# Side-chain edits in a minibinder against a DUF4325 protein

The target was a bacterial DUF4325 domain-containing protein.

Target sequence: MEKIEISVLKHFSPTPGPRYIHEGKFSGELFRQTVLYPKVSEAIEKNIPFEVNLDKTAGYGTSFLEESFGGLIRIHKLSYDKILSLMTLISKEEDYLIDDVNEYLNDANEESKK

Starting binder sequence: MSERIRRIKYRYIYEKRDIRFKEMFHVYRVGVRYFGGLSEEIQERLFDRLLDLYEEGFDFDAIRDSDDILDFVRDLLEDLGV

This is the structural model for those sequences.
């Protein structure tokens, strides 16, 4: 079955950094703008599954992940329901990141209703 | 990762959902992953040093990009004799 594969290590950086581009290298804002959003938008348009693999990097700050994923809804106005229906998160090394990312998406969706 | 560290991680991250601890643990992971080849002893000592800083109220979120984190960890490892 066709799917879109997104790997932070392969498609972005072994060392994810801060929240915003102006704060430093490999920010969550940059990852969202250059990798995550284009690929997620394509997956939604084609109505096909996508994977985001978080493993094998140096790790993630909460601000990086919140900007990357929360921004899909806050900034790009993507559908929360579509993202949840199509997305698989892979985080074997730090499995609590799956819950964190899901929380960021939910919070951004709730905020969008205000 | 030792059983001791895994239990502390579980308590703070899963049970308490402590954001400051998550930021400290991110720094720990950078140290272990980037400066590969650290002995189990050095990994334990790095964790303990970071945990001390966490308990003292150190602001890990102030270390904002990967280069600053790497420099910070490198300094800690040098203090540990690495």
């Amino acid at each position: 079955m066709e799917k879109i594969e997104i790997s932070v290590l392969k498609h972005f950086s072994p060392t994810p950094g801060p929240r915003y581009i102006h704060e430093g290298k490999f920010s969550g804002e940059l990852f969202r703008q250059t990798v995550l959003y284009p690929k997620v938008s394509e997956a939604i348009e084609k109505n096909i599954p996508f994977e985001v693999n978080l493993d094998k990097t140096a790790g993630y700050g909460t601000s990086f992940l919140e900007e990357s994923f929360g921004g899909l809804i806050r900034i790009h106005k993507l559908s929360y329901d579509k993202i949840l229906s199509l997305m698989t998160l892979i985080s074997k090394e730090e499995d609590y990141l799956i819950d964190d990312v899901n929380e960021y998406l939910n919070d951004a969706n709730e905020e969008s209703k205000k | 990762m030792s059983e001791r560290i895994r239990r502390i991680k579980y308590r703070y991250i899963y049970e308490k959902r402590d954001i400051r601890f998550k930021e400290m643990f991110h720094v720990y992971r950078v140290g272990v992953r980037y400066f590969g080849g650290l002995s189990e002893e050095i990994q334990e000592r790095l964790f303990d040093r970071l945990l001390d800083l966490y308990e003292e109220g150190f602001d890990f979120d102030a270390i904002r990009d990967s280069d600053d984190i790497l420099d910070f960890v490198r300094d800690l490892l040098e203090d540990l004799g690495v």

All structures and changes in binding described here were predicted by computation, and none was checked by measurement.

Round 1. The first edit to the starting binder, which served as the initial reference, was Y to I at position 14. This helix 1 tyrosine lay against target Y96 and hydrogen-bonded to its backbone and to target D95. The edit was predicted to be harmful and was dropped. The variant could not be placed reliably on the target, but isoleucine lacks both the ring and the hydroxyl that probably suited this patch.

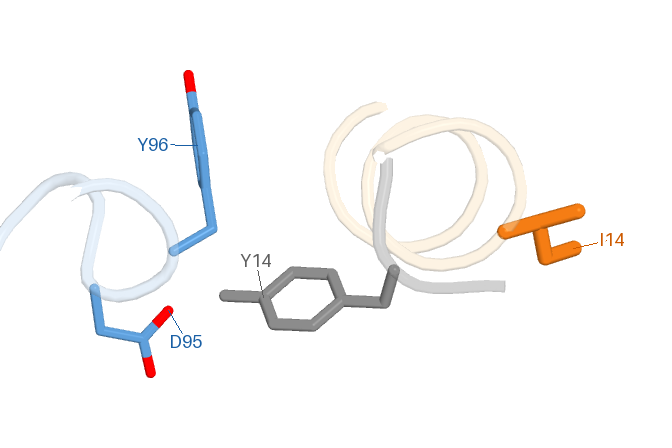
Y to I at position 14, overlaid on the reference near target D95 and Y96, with the old side chain gray, the new one orange and target residues blue. Throughout, dashed lines are the polar contacts of just the one model drawn; the description keeps to bonds found in a majority of the models.

Round 2. Two helix 2 edits came together: E to L at position 23 and H to Y at position 26. Binder E23 hydrogen-bonded to target T62, while H26 rested on target G59, Y60 and G61 and hydrogen-bonded to the Y60 backbone. Predicted affinity decreased, and the reference stood. No trustworthy arrangement of the complex emerged. Leucine's side chain cannot hydrogen-bond and tyrosine is bulkier than histidine, so either edit could have been responsible.

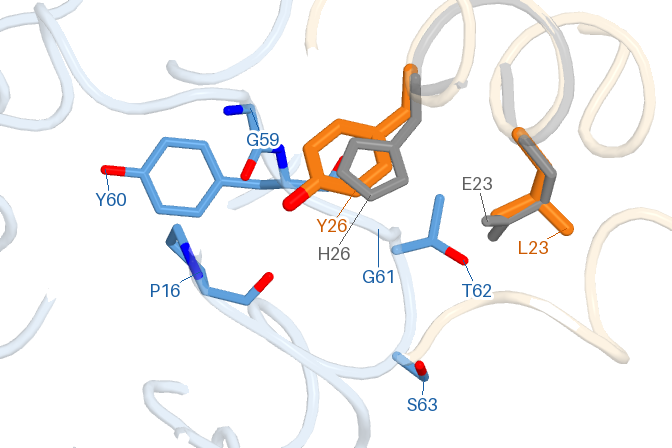
E to L at position 23 and H to Y at position 26, overlaid on the reference beside target G59, Y60, G61 and T62.

Round 3. The edit R to Y at position 29 replaced a helix 2 arginine that formed salt bridges with target E93 and E94. The variant was predicted to bind worse and was set aside. Its placement was uncertain, though removing a positive charge beside two glutamates was a plausible cause.

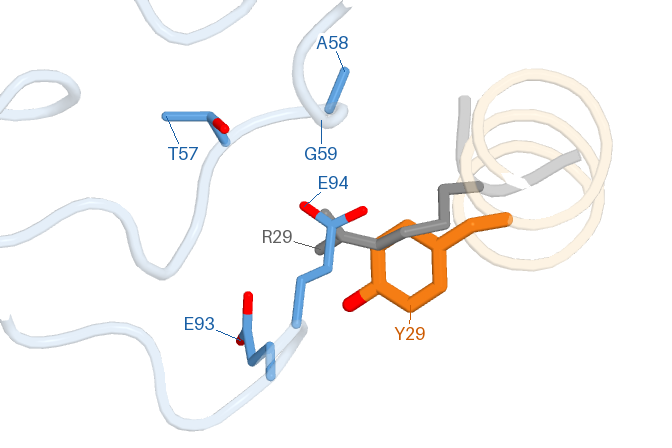
R to Y at position 29, near target E93 and E94.

Round 4. This round combined I to R at position 19, in helix 2, with S to V at position 66, in helix 4. Binder I19 only grazed target T62, and S66 sat against target T15. Predicted affinity increased greatly, and both edits entered the reference. The new residues kept the same contacts, while binder R17 gained a salt bridge to target D100 and binder K22 lost its contact with T62. Valine may have offered T15 a better nonpolar surface, and arginine may have suited the nearby acidic residues, but their contributions could not be separated.

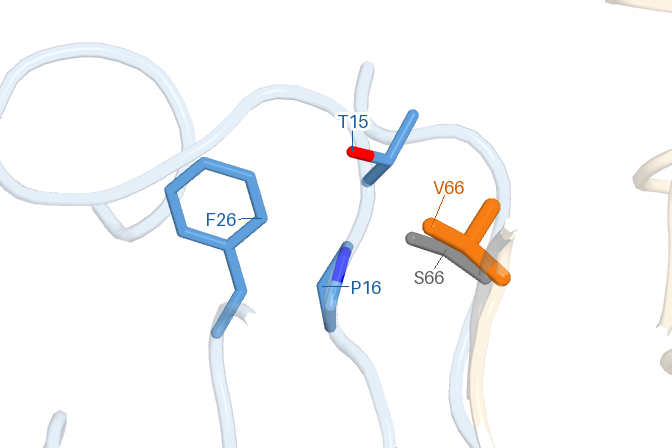
S to V at position 66, with target T15, P16 and F26.

Round 5. Next came K to R at position 22, where the helix 2 lysine touched target Y96 and formed a salt bridge with target D100. This was predicted to be very harmful, so lysine stayed. Arginine kept both contacts and also reached target T62, but its neighbours shifted. Binder E23, H26 and R29 lost packing against target T62, G61 and E94, respectively, and R29 picked up target A58. The larger charged group may have unsettled the seating of the helix.

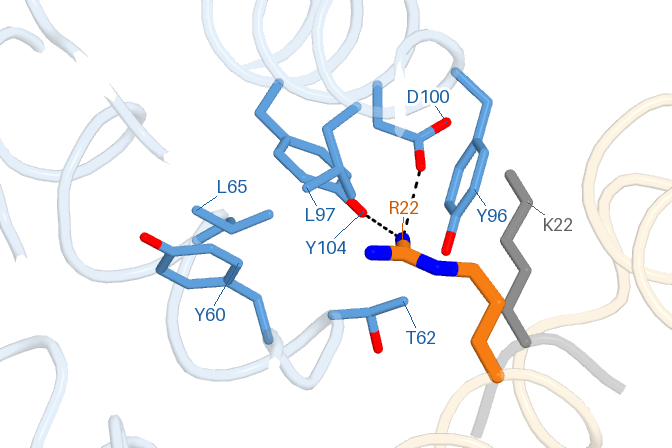
K to R at position 22, among target T62, Y96 and D100.

Round 6. The edits were H to L at position 26 and R to K at position 29. Binder H26 lay along the target's G59 to G61 loop, and R29 bonded to target E93, E94 and the T57 backbone. The pair was predicted to bind far worse and was discarded. Leucine still touched G59 and Y60 but lost G61 and the Y60 hydrogen bond, while lysine held only E94. Lost polar contacts at either position could have explained the decline.

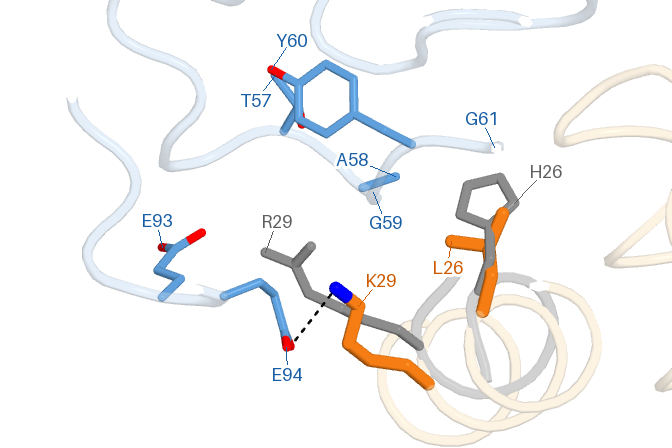
H to L at position 26 and R to K at position 29, with target T57 through G61, E93 and E94.

Round 7. Here R to V at position 33 accompanied R to I at position 64. Binder R33, in helix 2, touched target A58, hydrogen-bonded to the T57 backbone and paired with E93. The binder's loop residue R64 only brushed target G17, P18 and E23. Predicted affinity decreased, and neither edit was kept. Valine retained just A58, isoleucine stayed at the margin of the interface, and binder Y14 gained a hydrogen bond to the target Y96 backbone. Losing the polar contacts of R33 was a likely cost, although no variant isolated it.

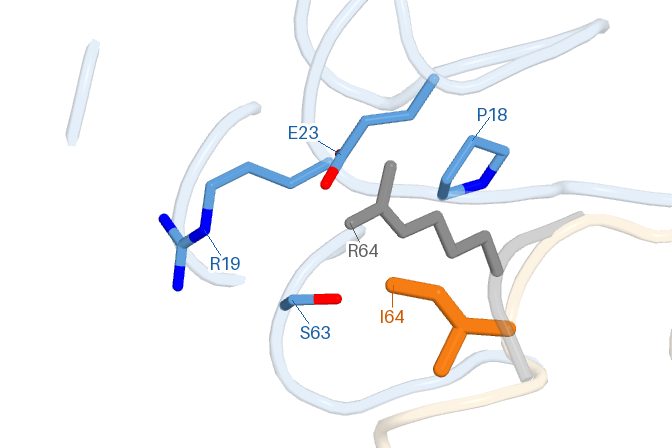
R to I at position 64, near target P18, R19 and E23.

Round 8. In helix 4, D to S at position 67 replaced an aspartate that formed a salt bridge with target K25. The edit was predicted to be harmless, leaving binding about the same, and the reference kept D67. Serine made no lasting contact with the target, which suggested that the bridge contributed little. Salt bridges exposed to water often do.

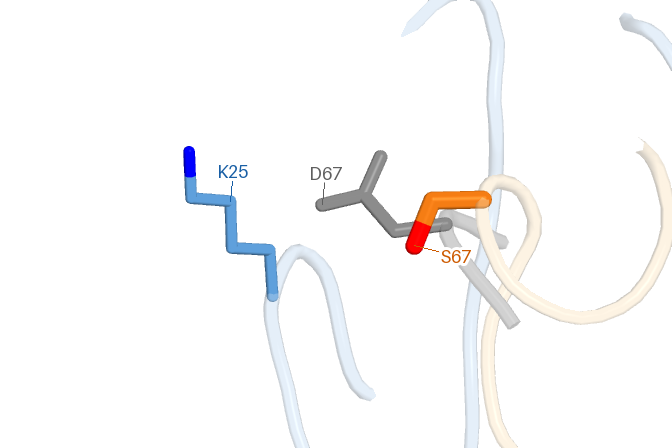
D to S at position 67, beside target K25.

Round 9. The single edit H to R at position 26 exchanged the ring that lay on target G59, Y60 and G61 and bonded to the Y60 backbone. This variant was predicted to bind worse, and histidine remained. Arginine touched Y60 and G61 but hydrogen-bonded to the backbone of target P16 instead. Its longer reach apparently made it a poor substitute for histidine's close fit.

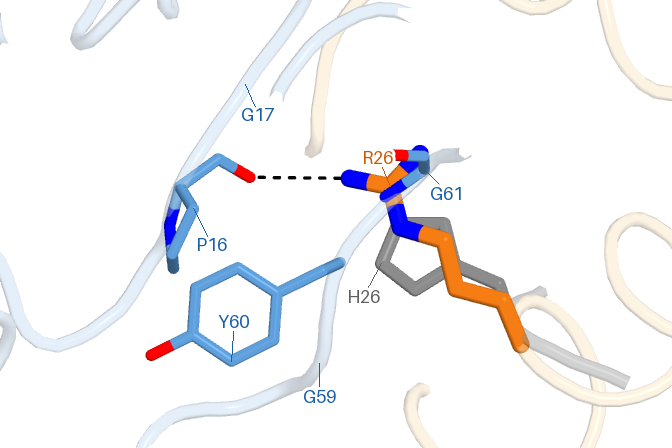
H to R at position 26, with target P16, G59, Y60 and G61.

Round 10. This round paired I to V at position 13 with F to E at position 25. Binder I13, in helix 1, leaned on target Y96, and F25, in helix 2, lightly touched target E94 and Y96. Predicted affinity decreased sharply, so both were dropped. The model gave no dependable binding geometry. A shorter side chain may have covered Y96 less well, or the new glutamate may have repelled E94.

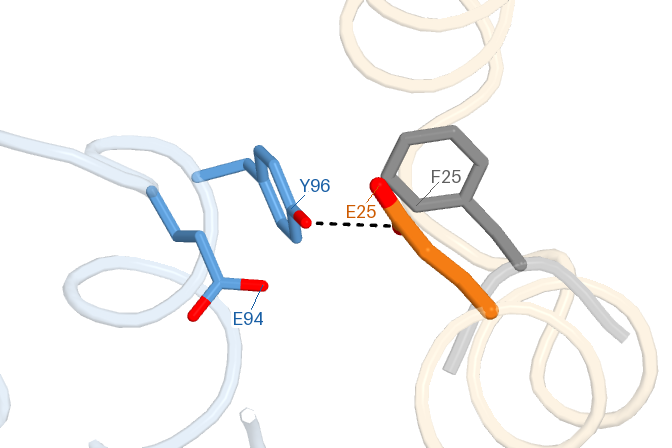
F to E at position 25, near target E94 and Y96.

Round 11. The edit Y to E at position 10 was made alongside H to R at position 26. Binder Y10, in helix 1, had no consistent target contact, whereas H26 held the loop around target Y60. The combination was predicted to be harmful and was not retained. Binder E10 found no partner, and R26 again bonded to the target P16 backbone. The resemblance to round 9 suggested that the arginine was enough to explain the result.

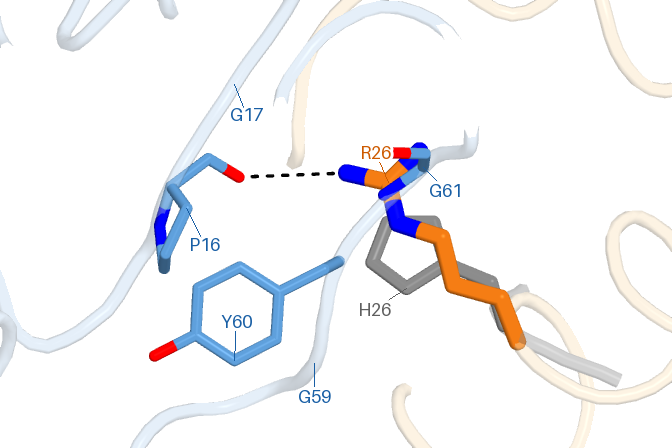
H to R at position 26, shown with target P16, G17 and G59 through G61.

Round 12. The edit R to S at position 64 shortened the loop residue that skimmed target G17, P18 and E23. It was predicted to be helpful, and the variant became the reference. Serine settled against target P18, binder D61 gained a hydrogen bond to target S63, and binder D65 gained one to the target K25 backbone. A small side chain probably let the whole loop sit closer.

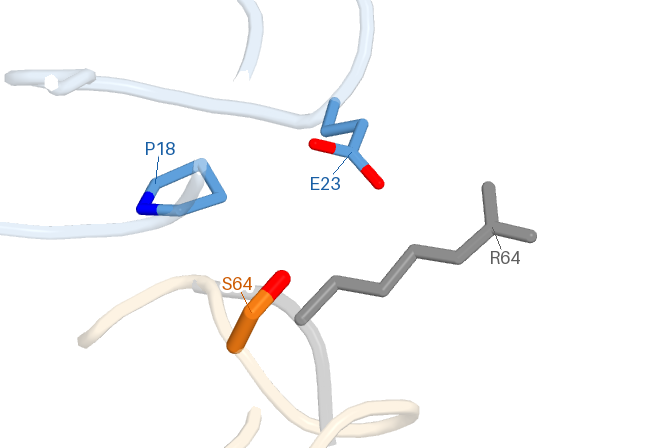
R to S at position 64, beside target P18 and E23.

Round 13. The next edit was K to Y at position 22. In this reference, the lysine lay against target T62, Y96 and D100 and formed a salt bridge with D100. Predicted affinity decreased steeply, and the edit was rejected. No reliable complex was obtained. Tyrosine lacks the charge and, like the arginine of round 5, is bulkier, so both size and charge probably mattered here.

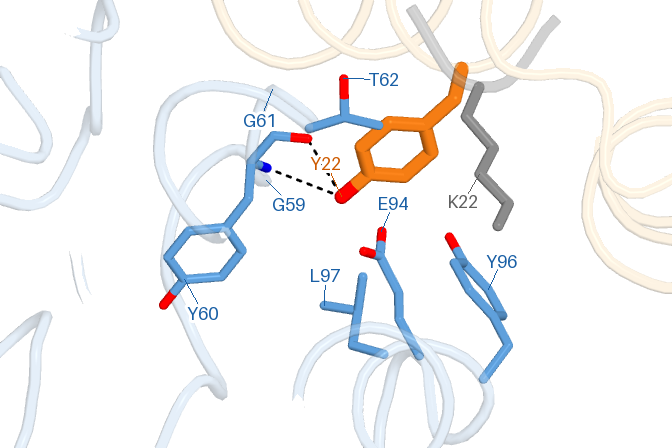
K to Y at position 22, among target Y60, T62 and Y96.

Round 14. Here H to R at position 26 was joined by V to A at position 66. Binder H26 bonded to the target Y60 backbone, and V66 rested on target T15. The variant was predicted to bind much worse, leaving the reference unchanged. Arginine again moved its hydrogen bond to target P16, and alanine scarcely reached T15. Binder E23 gained a bond to the target T62 backbone, but binder R17 and D61 lost their links to target D100 and S63. The larger drop than in round 9 hinted that valine's bulk mattered, although the references differed.

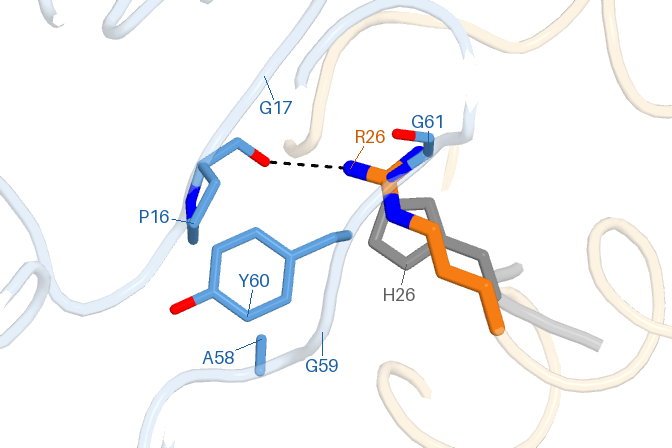
H to R at position 26, near target P16 and A58 through G61.

Round 15. With H to T at position 26, a small polar residue replaced the ring lying across target G59, Y60 and G61. The edit was predicted to be strongly harmful and was not carried forward. The variant's position on the target was unresolved. Threonine can form hydrogen bonds, but it may have been too short to reach the Y60 backbone or cover the loop.

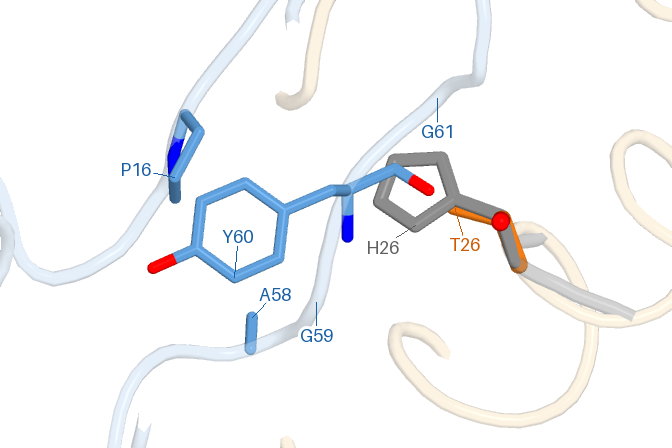
H to T at position 26, overlaid on the reference beside target G59, Y60 and G61.

Round 16. The edits were E to H at position 23 and F to H at position 25. Binder E23 touched and hydrogen-bonded to target T62, while F25 made only glancing contact with target E94. Predicted affinity decreased greatly, and the reference held. Binder H23 had no stable target contact, H25 remained peripheral, and binder D61 lost its bond to target S63. Losing the hold on T62 seemed a likely cause, though an effect of position 25 could not be excluded.

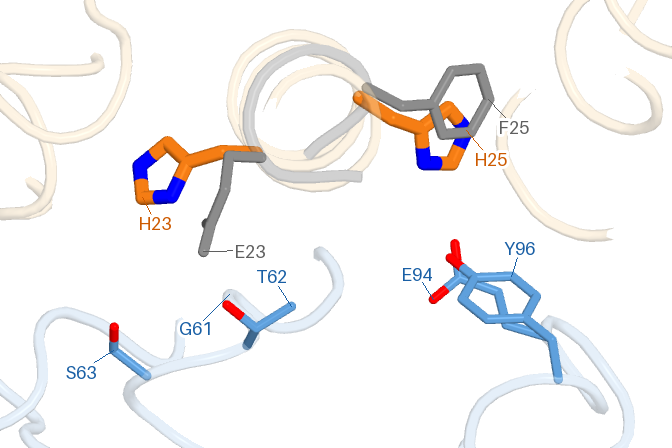
E to H at position 23 and F to H at position 25, with target T62, S63, E94 and Y96.

Round 17. The edit H to M at position 26 put a flexible, nonpolar chain in place of the histidine bonded to the target Y60 backbone. This design was predicted to bind far worse and was set aside. Its contacts could not be assigned with confidence. Taken with the other replacements here, it suggested that the glycine-flanked loop, with its exposed backbone, favored a compact ring able to hydrogen-bond.

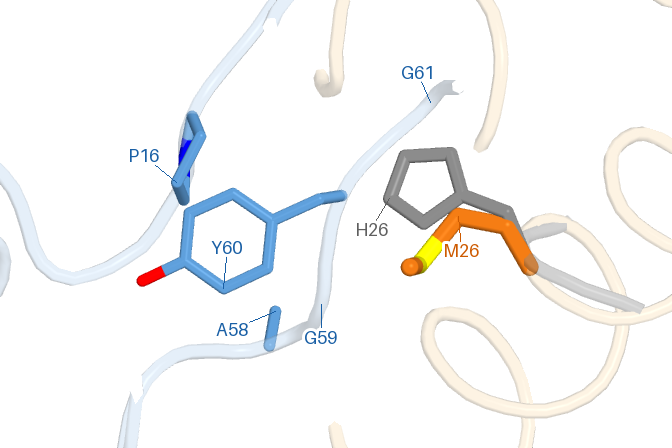
H to M at position 26, overlaid on the reference near target G59, Y60 and G61.

Round 18. The edit E to D at position 23 removed one methylene from the side chain that touched and hydrogen-bonded to target T62. Predicted affinity increased greatly, and the variant became the reference. Aspartate kept both contacts and added a hydrogen bond to the T62 backbone. The shorter, less flexible side chain probably held its carboxylate where it could engage the threonine's hydroxyl and backbone together.

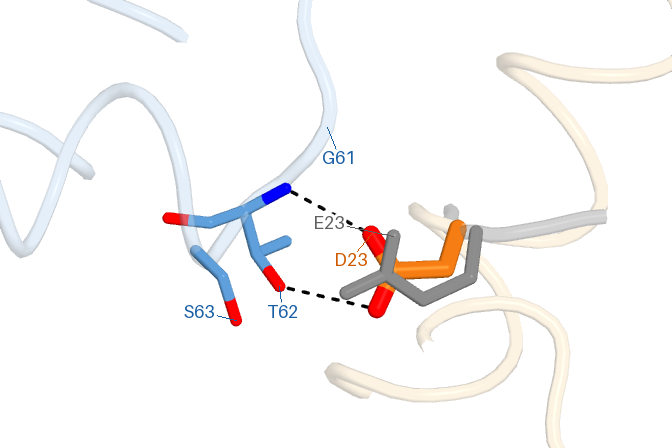
E to D at position 23, beside target G61, T62 and S63.

The best design overall came from round 18 and was predicted to bind far better than the start, with a confidently modelled interface. It carried I to R at position 19, E to D at position 23, R to S at position 64 and S to V at position 66.

Final binder sequence: MSERIRRIKYRYIYEKRDRRFKDMFHVYRVGVRYFGGLSEEIQERLFDRLLDLYEEGFDFDAISDVDDILDFVRDLLEDLGV

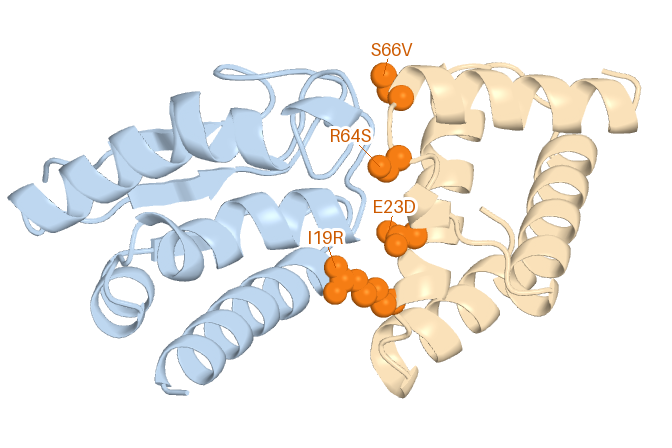
The whole final complex, with the target pale blue, the binder pale orange and the side chains that differ from the start as orange spheres.

The predictions favored a binder whose helix 2 closely matched the target's G59 to T62 stretch. That meant histidine at position 26 for the Y60 backbone, a short acidic side chain at 23 for T62, and lysine at 22 to reach Y96 and D100. Around this core, the favored design set positive binder residues against target acids, with K9 and R29 at E94 and R17 at D100 and E103. Binder I13 and Y14 supplied nonpolar and aromatic surface for target Y96, and binder R33 met target T57 and A58. Toward the edge, the predictions favored a small residue at 64 against target P18 and, less certainly, valine at 66 against T15, while the charge at 67 appeared dispensable. They argued against replacing binder H26, enlarging K22, or giving up the tyrosine at 14 or the positive charge at 29.